# Mutational analysis of a minibinder against Theileria thiol oxidase

The target was a thiol oxidase from Theileria, possibly a single domain of it.

Target sequence: MAKKYTFEECLEAVDNNKAIDPCSSQWILLWMFGAYADENPTEQQKKSLEVFYKSIPDLCTNKCYTQFLANFPPKVDNRRMLMGWLQMAENSCRVQNGLKPKPFNYKELMKRWRYPDGYL

Starting binder sequence: MDSLFKEALEVMLIIRDKYKKGYSDEEILKAISKFKEKVEKEPDEKIRKFMEHIYKIFIDFVKN

All structures and binding effects described here were computed, and none was measured.

## Trial 1: Arg16Tyr

The binder mutation Arg16Tyr made the modelled interaction much weaker than that of the parent sequence, the best design so far, and was discarded. Arg16, in binder helix 1, had hydrogen-bonded to target Asn17 and rested against Met32, Tyr36 and Pro116. The variant had no reliable pose, suggesting that these surroundings accommodated a rigid ring poorly.

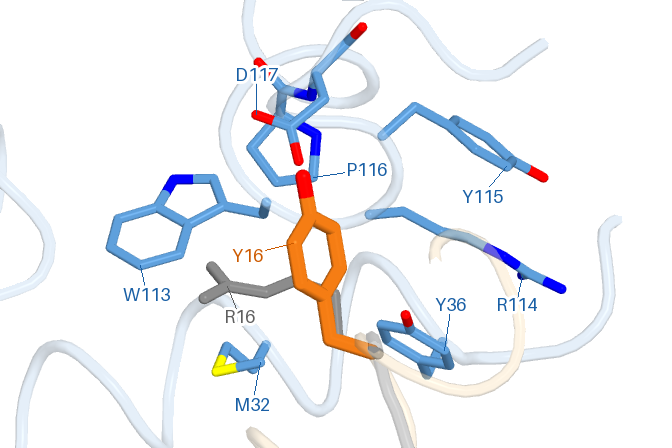
Arg16Tyr overlaid on the parent pose near target Met32, Tyr36 and Pro116, with the old side chain gray, the new one orange and target residues blue. Here and below, any dashes link polar atoms that lie close in one sampled model; the text follows the consensus of the predictions, so the two can differ.

## Trial 2: Met1Val/Asp2Trp

Met1Val/Asp2Trp left the modelled interaction essentially unchanged and was not kept. At the binder's N-terminus, Val1 retained target Leu59 but lost Pro57. Trp2 extended its contact from target Pro22 to Ile20 and Asp21, hydrogen-bonding to the latter's backbone, and binder Phe5 reached target Ser25. Gains and losses may have cancelled.

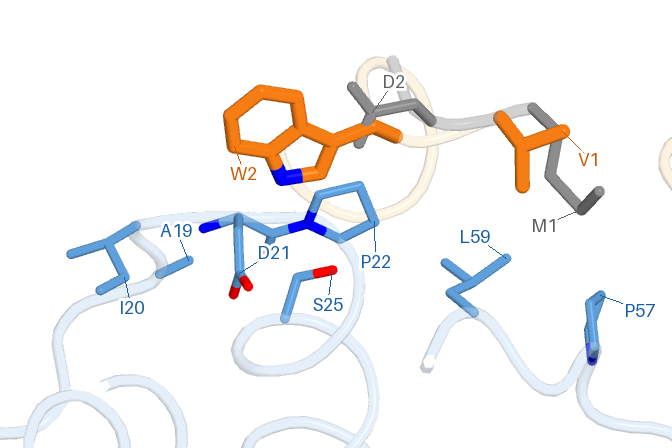
Met1Val/Asp2Trp beside target Ile20, Asp21, Pro22, Pro57 and Leu59.

## Trial 3: Asp2Arg/Phe61Met

Asp2Arg/Phe61Met was computed to be unfavorable and was dropped. Asp2 had touched target Pro22, while Phe61, in binder helix 3, had lain against target Phe33 and Tyr36. The variant could not be placed with confidence, so charge reversal and loss of aromatic packing both remained possible causes.

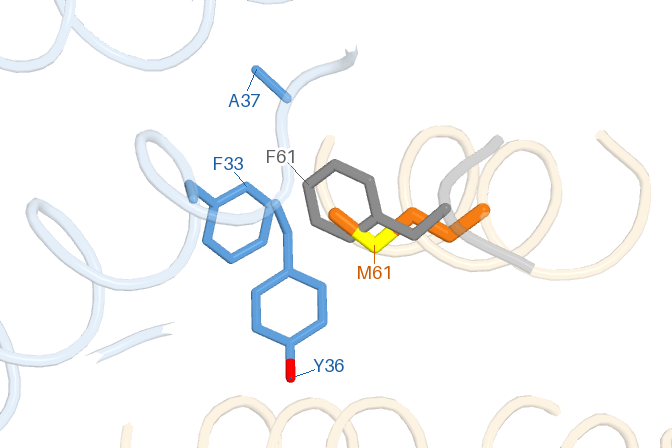
Phe61Met near target Phe33, Tyr36 and Ala37.

## Trial 4: Phe50Tyr

Phe50Tyr weakened the modelled interaction and was rejected. The helix 3 ring still contacted target Phe52, Ser55, Ile56 and Pro57, and gained a hydrogen bond to the Phe52 backbone. That bond may not have repaid the cost of stripping water from a hydroxyl in this largely nonpolar site.

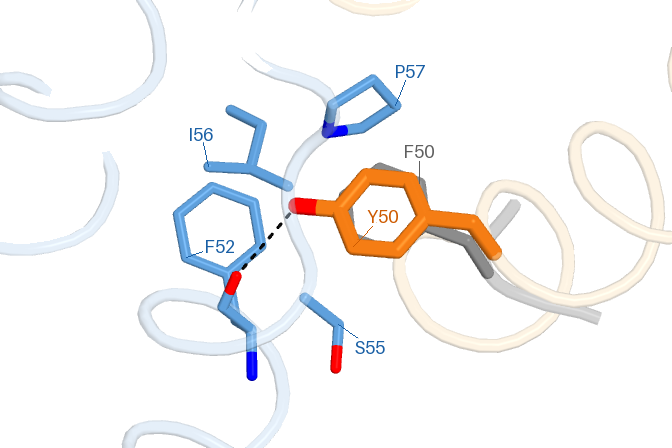
Phe50Tyr among target Phe52, Ser55, Ile56 and Pro57.

## Trial 5: Arg16Glu/Asn64Gln

With Arg16Glu/Asn64Gln the modelled interaction became much weaker, and the parent sequence stood. Arg16 had hydrogen-bonded to target Asn17, and the C-terminal Asn64 to target Asp38. Reversing one charge and lengthening the other side chain could have disrupted either bond, but no dependable pose emerged.

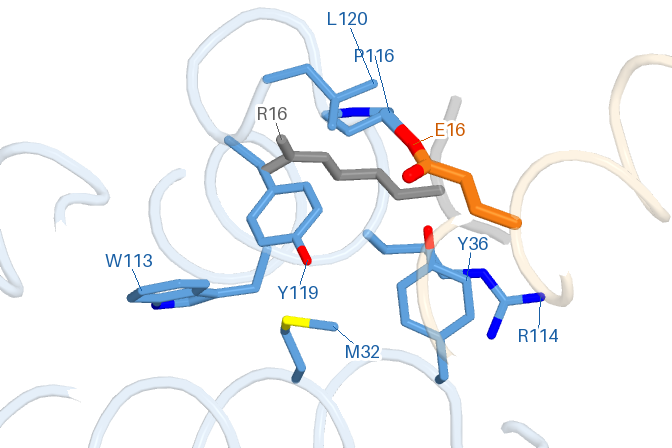
Arg16Glu near target Met32, Tyr36, Trp113 and Pro116.

## Trial 6: Phe50Leu/Ile57Arg

Phe50Leu/Ile57Arg was computed to be highly unfavorable and was set aside. Phe50 had covered target Phe52, Ser55, Ile56 and Pro57, and Ile57, also in helix 3, had met target Phe33 and Phe52. The binding mode became uncertain, plausibly because leucine covered less surface or arginine brought charge between aromatic rings.

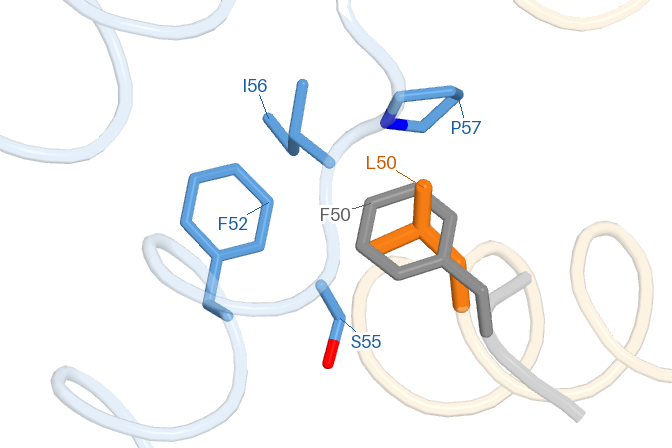
Phe50Leu beside target Phe52, Ser55, Ile56 and Pro57.

## Trial 7: Phe58Trp

Phe58Trp sharply weakened the modelled interaction and was not adopted. Phe58, in binder helix 3, had packed against target Phe33. No credible pose was found with tryptophan, whose larger indole ring may have exceeded the available space.

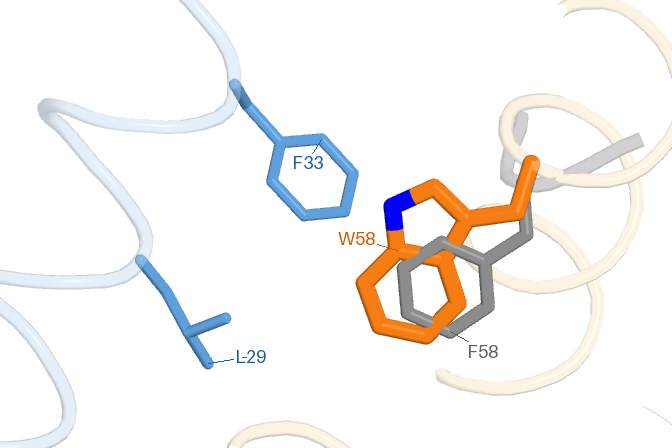
Phe58Trp overlaid on the parent pose near target Leu29 and Phe33.

## Trial 8: His53Trp/Phe61Met

A much weaker modelled interaction followed His53Trp/Phe61Met, which was discarded. His53, in helix 3, had hydrogen-bonded to the backbone of target Ser48 and touched Val51 and Phe52. Phe61 had met target Phe33 and Tyr36. With the pose unresolved, added bulk at position 53 could not be separated from ring loss at 61.

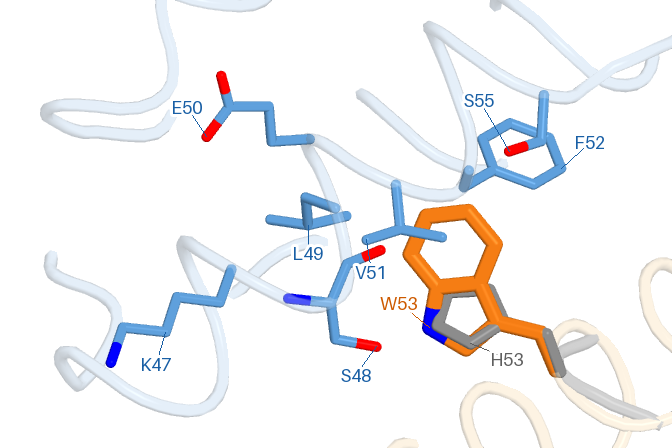
His53Trp overlaid on the parent pose near target Ser48, Val51 and Phe52.

## Trial 9: His53Val/Asp60Glu

His53Val/Asp60Glu was computed to be very unfavorable, leaving the parent sequence in place. Valine could not reproduce the His53 side-chain hydrogen bond to target Ser48, and the longer glutamate may have disturbed the bond from Asp60, in helix 3, to target Gln45. No trustworthy pose confirmed either explanation.

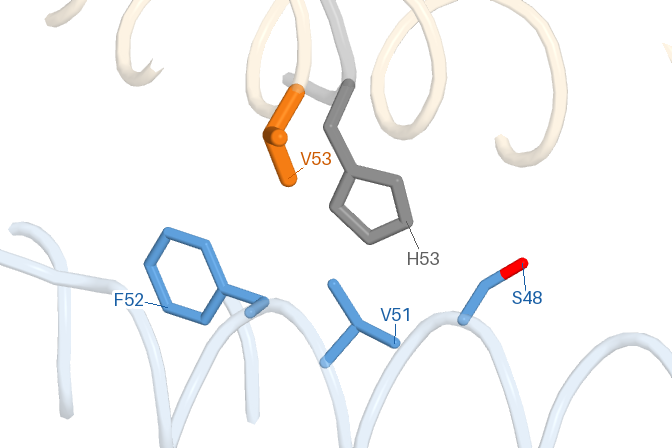
His53Val beside target Ser48, Val51 and Phe52.

## Trial 10: Arg16Lys

The modelled interaction weakened with Arg16Lys, which was not retained. Lysine kept target Met32 but lost Tyr36, Pro116 and the hydrogen bond to Asn17, and its positive charge lay near target Arg112. Reduced packing and repulsion probably outweighed a new contact between binder Lys20 and target Leu120.

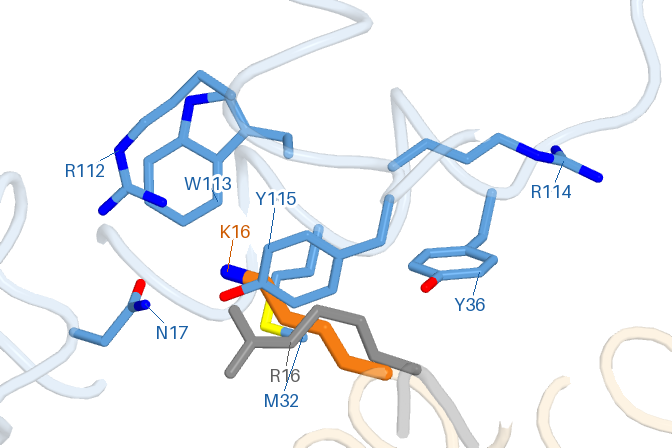
Arg16Lys near target Asn17, Met32, Tyr36 and Arg112.

## Trial 11: Leu13Phe/Ile57Leu

Leu13Phe/Ile57Leu strengthened the modelled interaction, and the variant became the parent sequence. In helix 1, Phe13 kept target Met32 and also reached Ile28. In helix 3, Leu57 kept target Phe33 and Phe52 and added Ser48 and Leu49. Fuller nonpolar packing was the likely benefit, although neither mutation was tested alone.

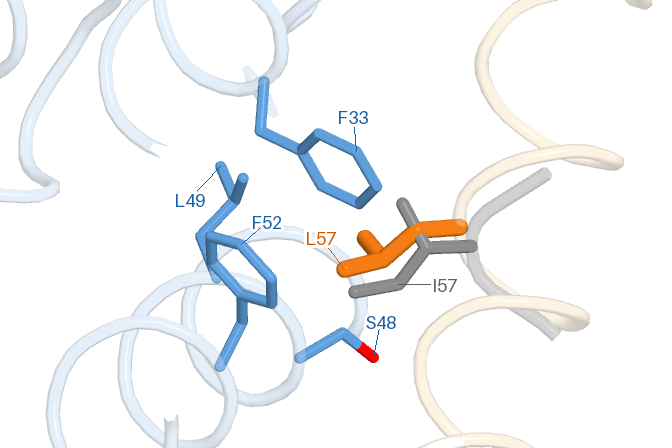
Ile57Leu among target Phe33, Ser48, Leu49 and Phe52.

## Trial 12: Phe5Tyr/Arg16Ala

Phe5Tyr/Arg16Ala made the modelled interaction far weaker and was dropped. Phe5, in helix 1, had nestled among target Ser25, Gln26, Leu29, Ile56, Pro57 and Leu59, where a hydroxyl may have fitted poorly. Alanine was probably too short to replace Arg16 against target Asn17, Met32, Tyr36 and Pro116. The pose remained undetermined.

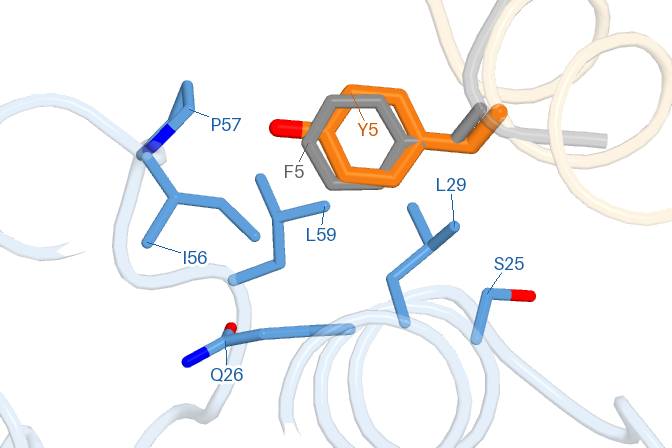
Phe5Tyr among target Ser25, Gln26, Leu29, Ile56, Pro57 and Leu59.

## Trial 13: Phe58Trp

Phe58Trp, now made in the updated parent sequence, was again computed to be highly unfavorable and was rejected. Phe58 had still rested on target Phe33, and its replacement gave no reliable pose. The repeat supported a size limit at this position.

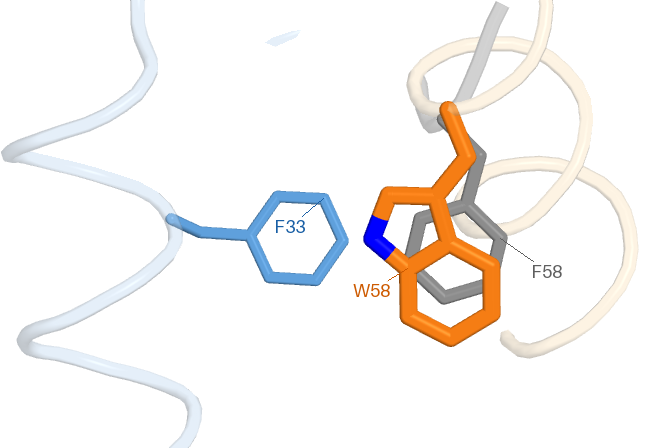
Phe58Trp beside target Phe33.

## Trial 14: Asp60Asn/Phe61Trp

Asp60Asn/Phe61Trp greatly weakened the modelled interaction and was not kept. In this parent sequence Asp60 had only grazed target Gln45, whereas Phe61 had packed against target Phe33 and Tyr36. Crowding by tryptophan was therefore plausible, but the uncertain pose and paired mutations left the cause open.

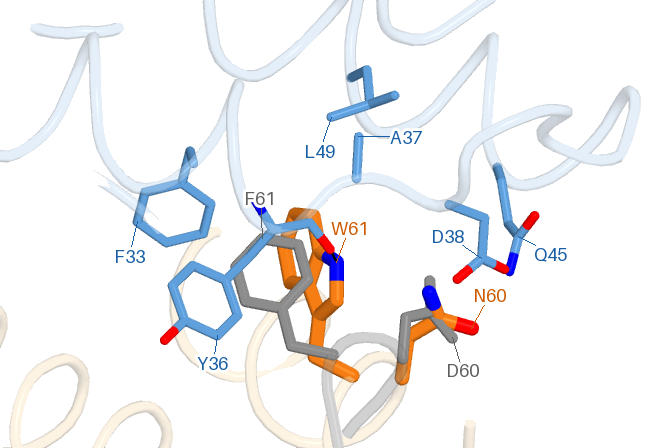
Asp60Asn/Phe61Trp near target Phe33, Tyr36, Asp38 and Gln45.

## Trial 15: Met12Ile/Phe58Tyr

Met12Ile/Phe58Tyr was computed to be unfavorable and was discarded. Ile12, in helix 1, touched target Met32, Phe33 and Tyr36 as methionine had, and Tyr58 stayed on target Phe33. The contacts did not explain the loss, though isoleucine's branching or tyrosine's hydroxyl may have been costly.

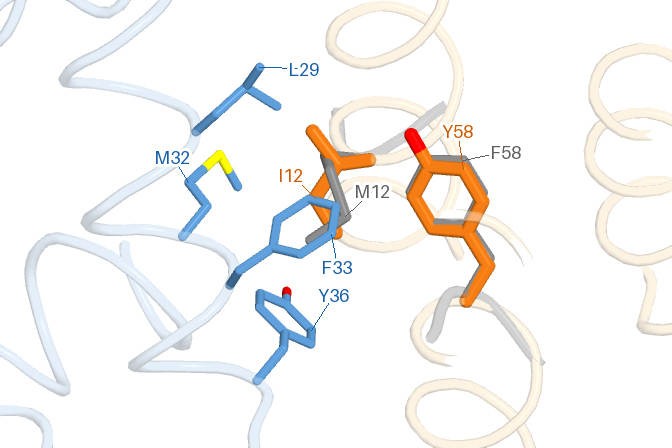
Met12Ile/Phe58Tyr against target Leu29, Met32, Phe33 and Tyr36.

## Trial 16: Met12Arg/Arg16Lys

Met12Arg/Arg16Lys gave a far weaker modelled interaction and was set aside. No convincing pose was obtained. Arginine introduced charge where Met12 had covered target Met32, Phe33 and Tyr36, probably compounding the penalty seen for Arg16Lys alone in trial 10.

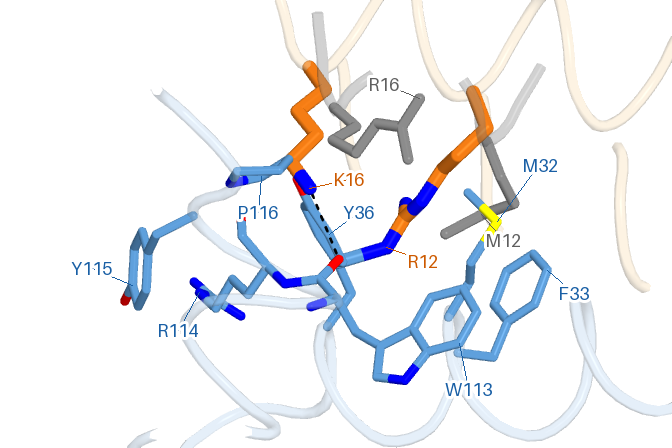
Met12Arg/Arg16Lys near target Met32, Phe33, Tyr36 and Pro116.

## Trial 17: Phe5Arg/Leu9Met

Phe5Arg/Leu9Met was computed to be very unfavorable and was not adopted. Arg5 retained target Leu29 and Leu59 but lost Ser25, Gln26, Ile56 and Pro57. One helical turn away, Met9 kept target Ser25, Ile28 and Leu29 and added Ala19. The lost aromatic packing seemed the likelier cause.

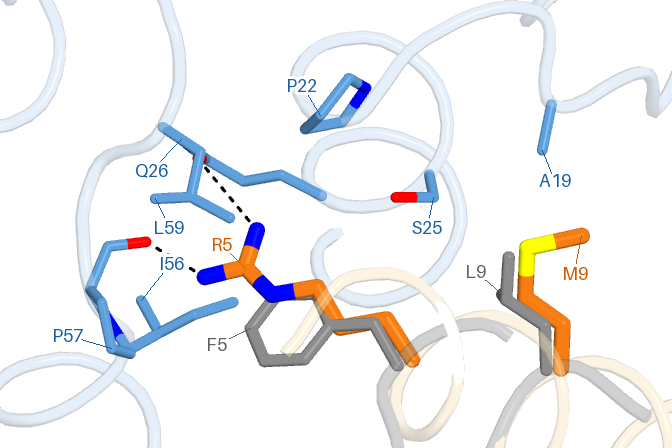
Phe5Arg/Leu9Met near target Ala19, Ser25, Gln26, Ile56, Pro57 and Leu59.

## Trial 18: Arg16Tyr/Ile54Ala

The modelled interaction grew stronger with Arg16Tyr/Ile54Ala, and both mutations entered the parent sequence. Tyr16 gave up target Tyr36 and the hydrogen bond to Asn17, kept Met32 and Pro116, gained Trp113 and hydrogen-bonded to Arg112, including its backbone. Ala54, in helix 3, still touched target Phe33 and Phe52, and binder Asp60 settled against target Gln45.

Arg16Tyr alone had been computed to be highly unfavorable in trial 1, so its effect apparently depended on context. The smaller Ala54, the earlier Leu13Phe/Ile57Leu, or both may have let the binder seat the ring differently.

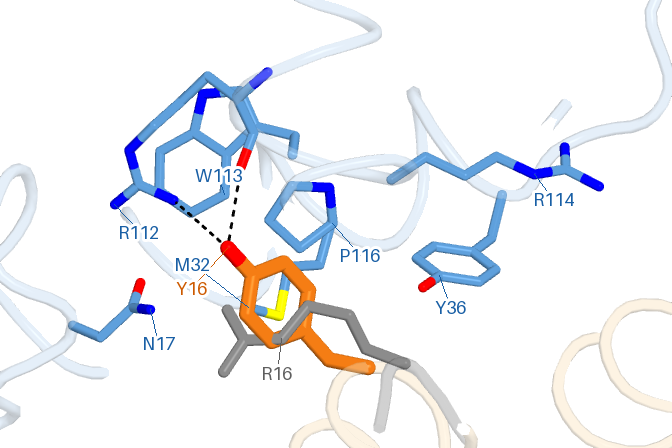
Arg16Tyr among target Asn17, Met32, Arg112, Trp113 and Pro116.

## Trial 19: Ile14Met

Ile14Met was computed to be favorable and was kept. Neither residue at this helix 1 position made steady contact with the target, so the contacts offered no explanation. Methionine suits helices better than β-branched isoleucine and may have acted through the binder's own fold.

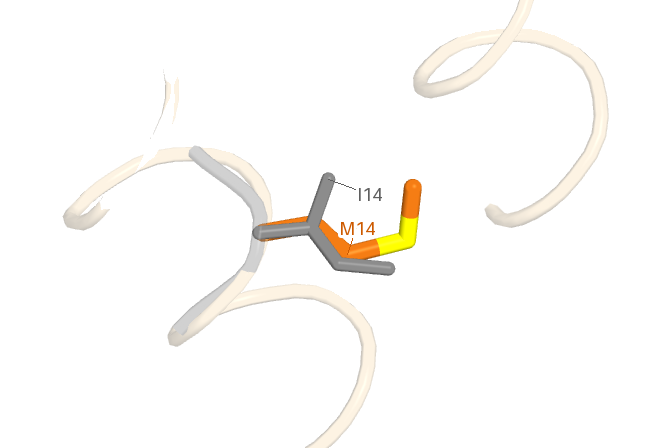
Ile14Met, with no target residue close enough to be drawn.

## Final design

The best design combined Leu13Phe/Ile14Met/Arg16Tyr/Ile54Ala/Ile57Leu. Its modelled interaction was much stronger than that of the starting binder, and its interface was predicted with confidence. In this model, Tyr16 hydrogen-bonded to both target Asn17 and Arg112.

Final binder sequence: MDSLFKEALEVMFMIYDKYKKGYSDEEILKAISKFKEKVEKEPDEKIRKFMEHAYKLFIDFVKN

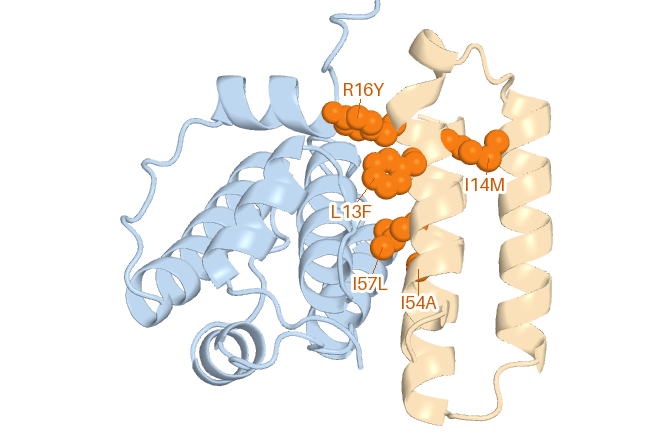
The final complex, with the target pale blue, the binder pale orange and side chains that differ from the start as orange spheres.

## What the predictions favored

The predictions favored a largely nonpolar face formed by binder helices 1 and 3. Phe5 and Phe50 covered the region around target Ile56 and Pro57, while Met12, Phe58 and Phe61 gathered on target Phe33. No variant replacing any of these improved on its parent, although only positions 50 and 58 were tested singly. Leu9 and Phe13 covered target Ile28, and Ala54 and Leu57 met target Phe33 and Phe52.

At position 16, the predictions favored a side chain that could both pack and hydrogen-bond: arginine initially, and tyrosine in the company of Phe13, Ala54 and Leu57. His53 near target Ser48, Asp60 near target Gln45 and Asn64 bonded to target Asp38 were retained, though changed only in paired mutations. Away from the interface, methionine was preferred to isoleucine at position 14.

The predictions argued against tyrosine at binder position 50, tryptophan at 58 and lysine at 16. Less directly, they disfavored arginine at the nonpolar positions 5, 12 and 57. Extra contacts or hydrogen bonds did not by themselves ensure a stronger modelled interaction.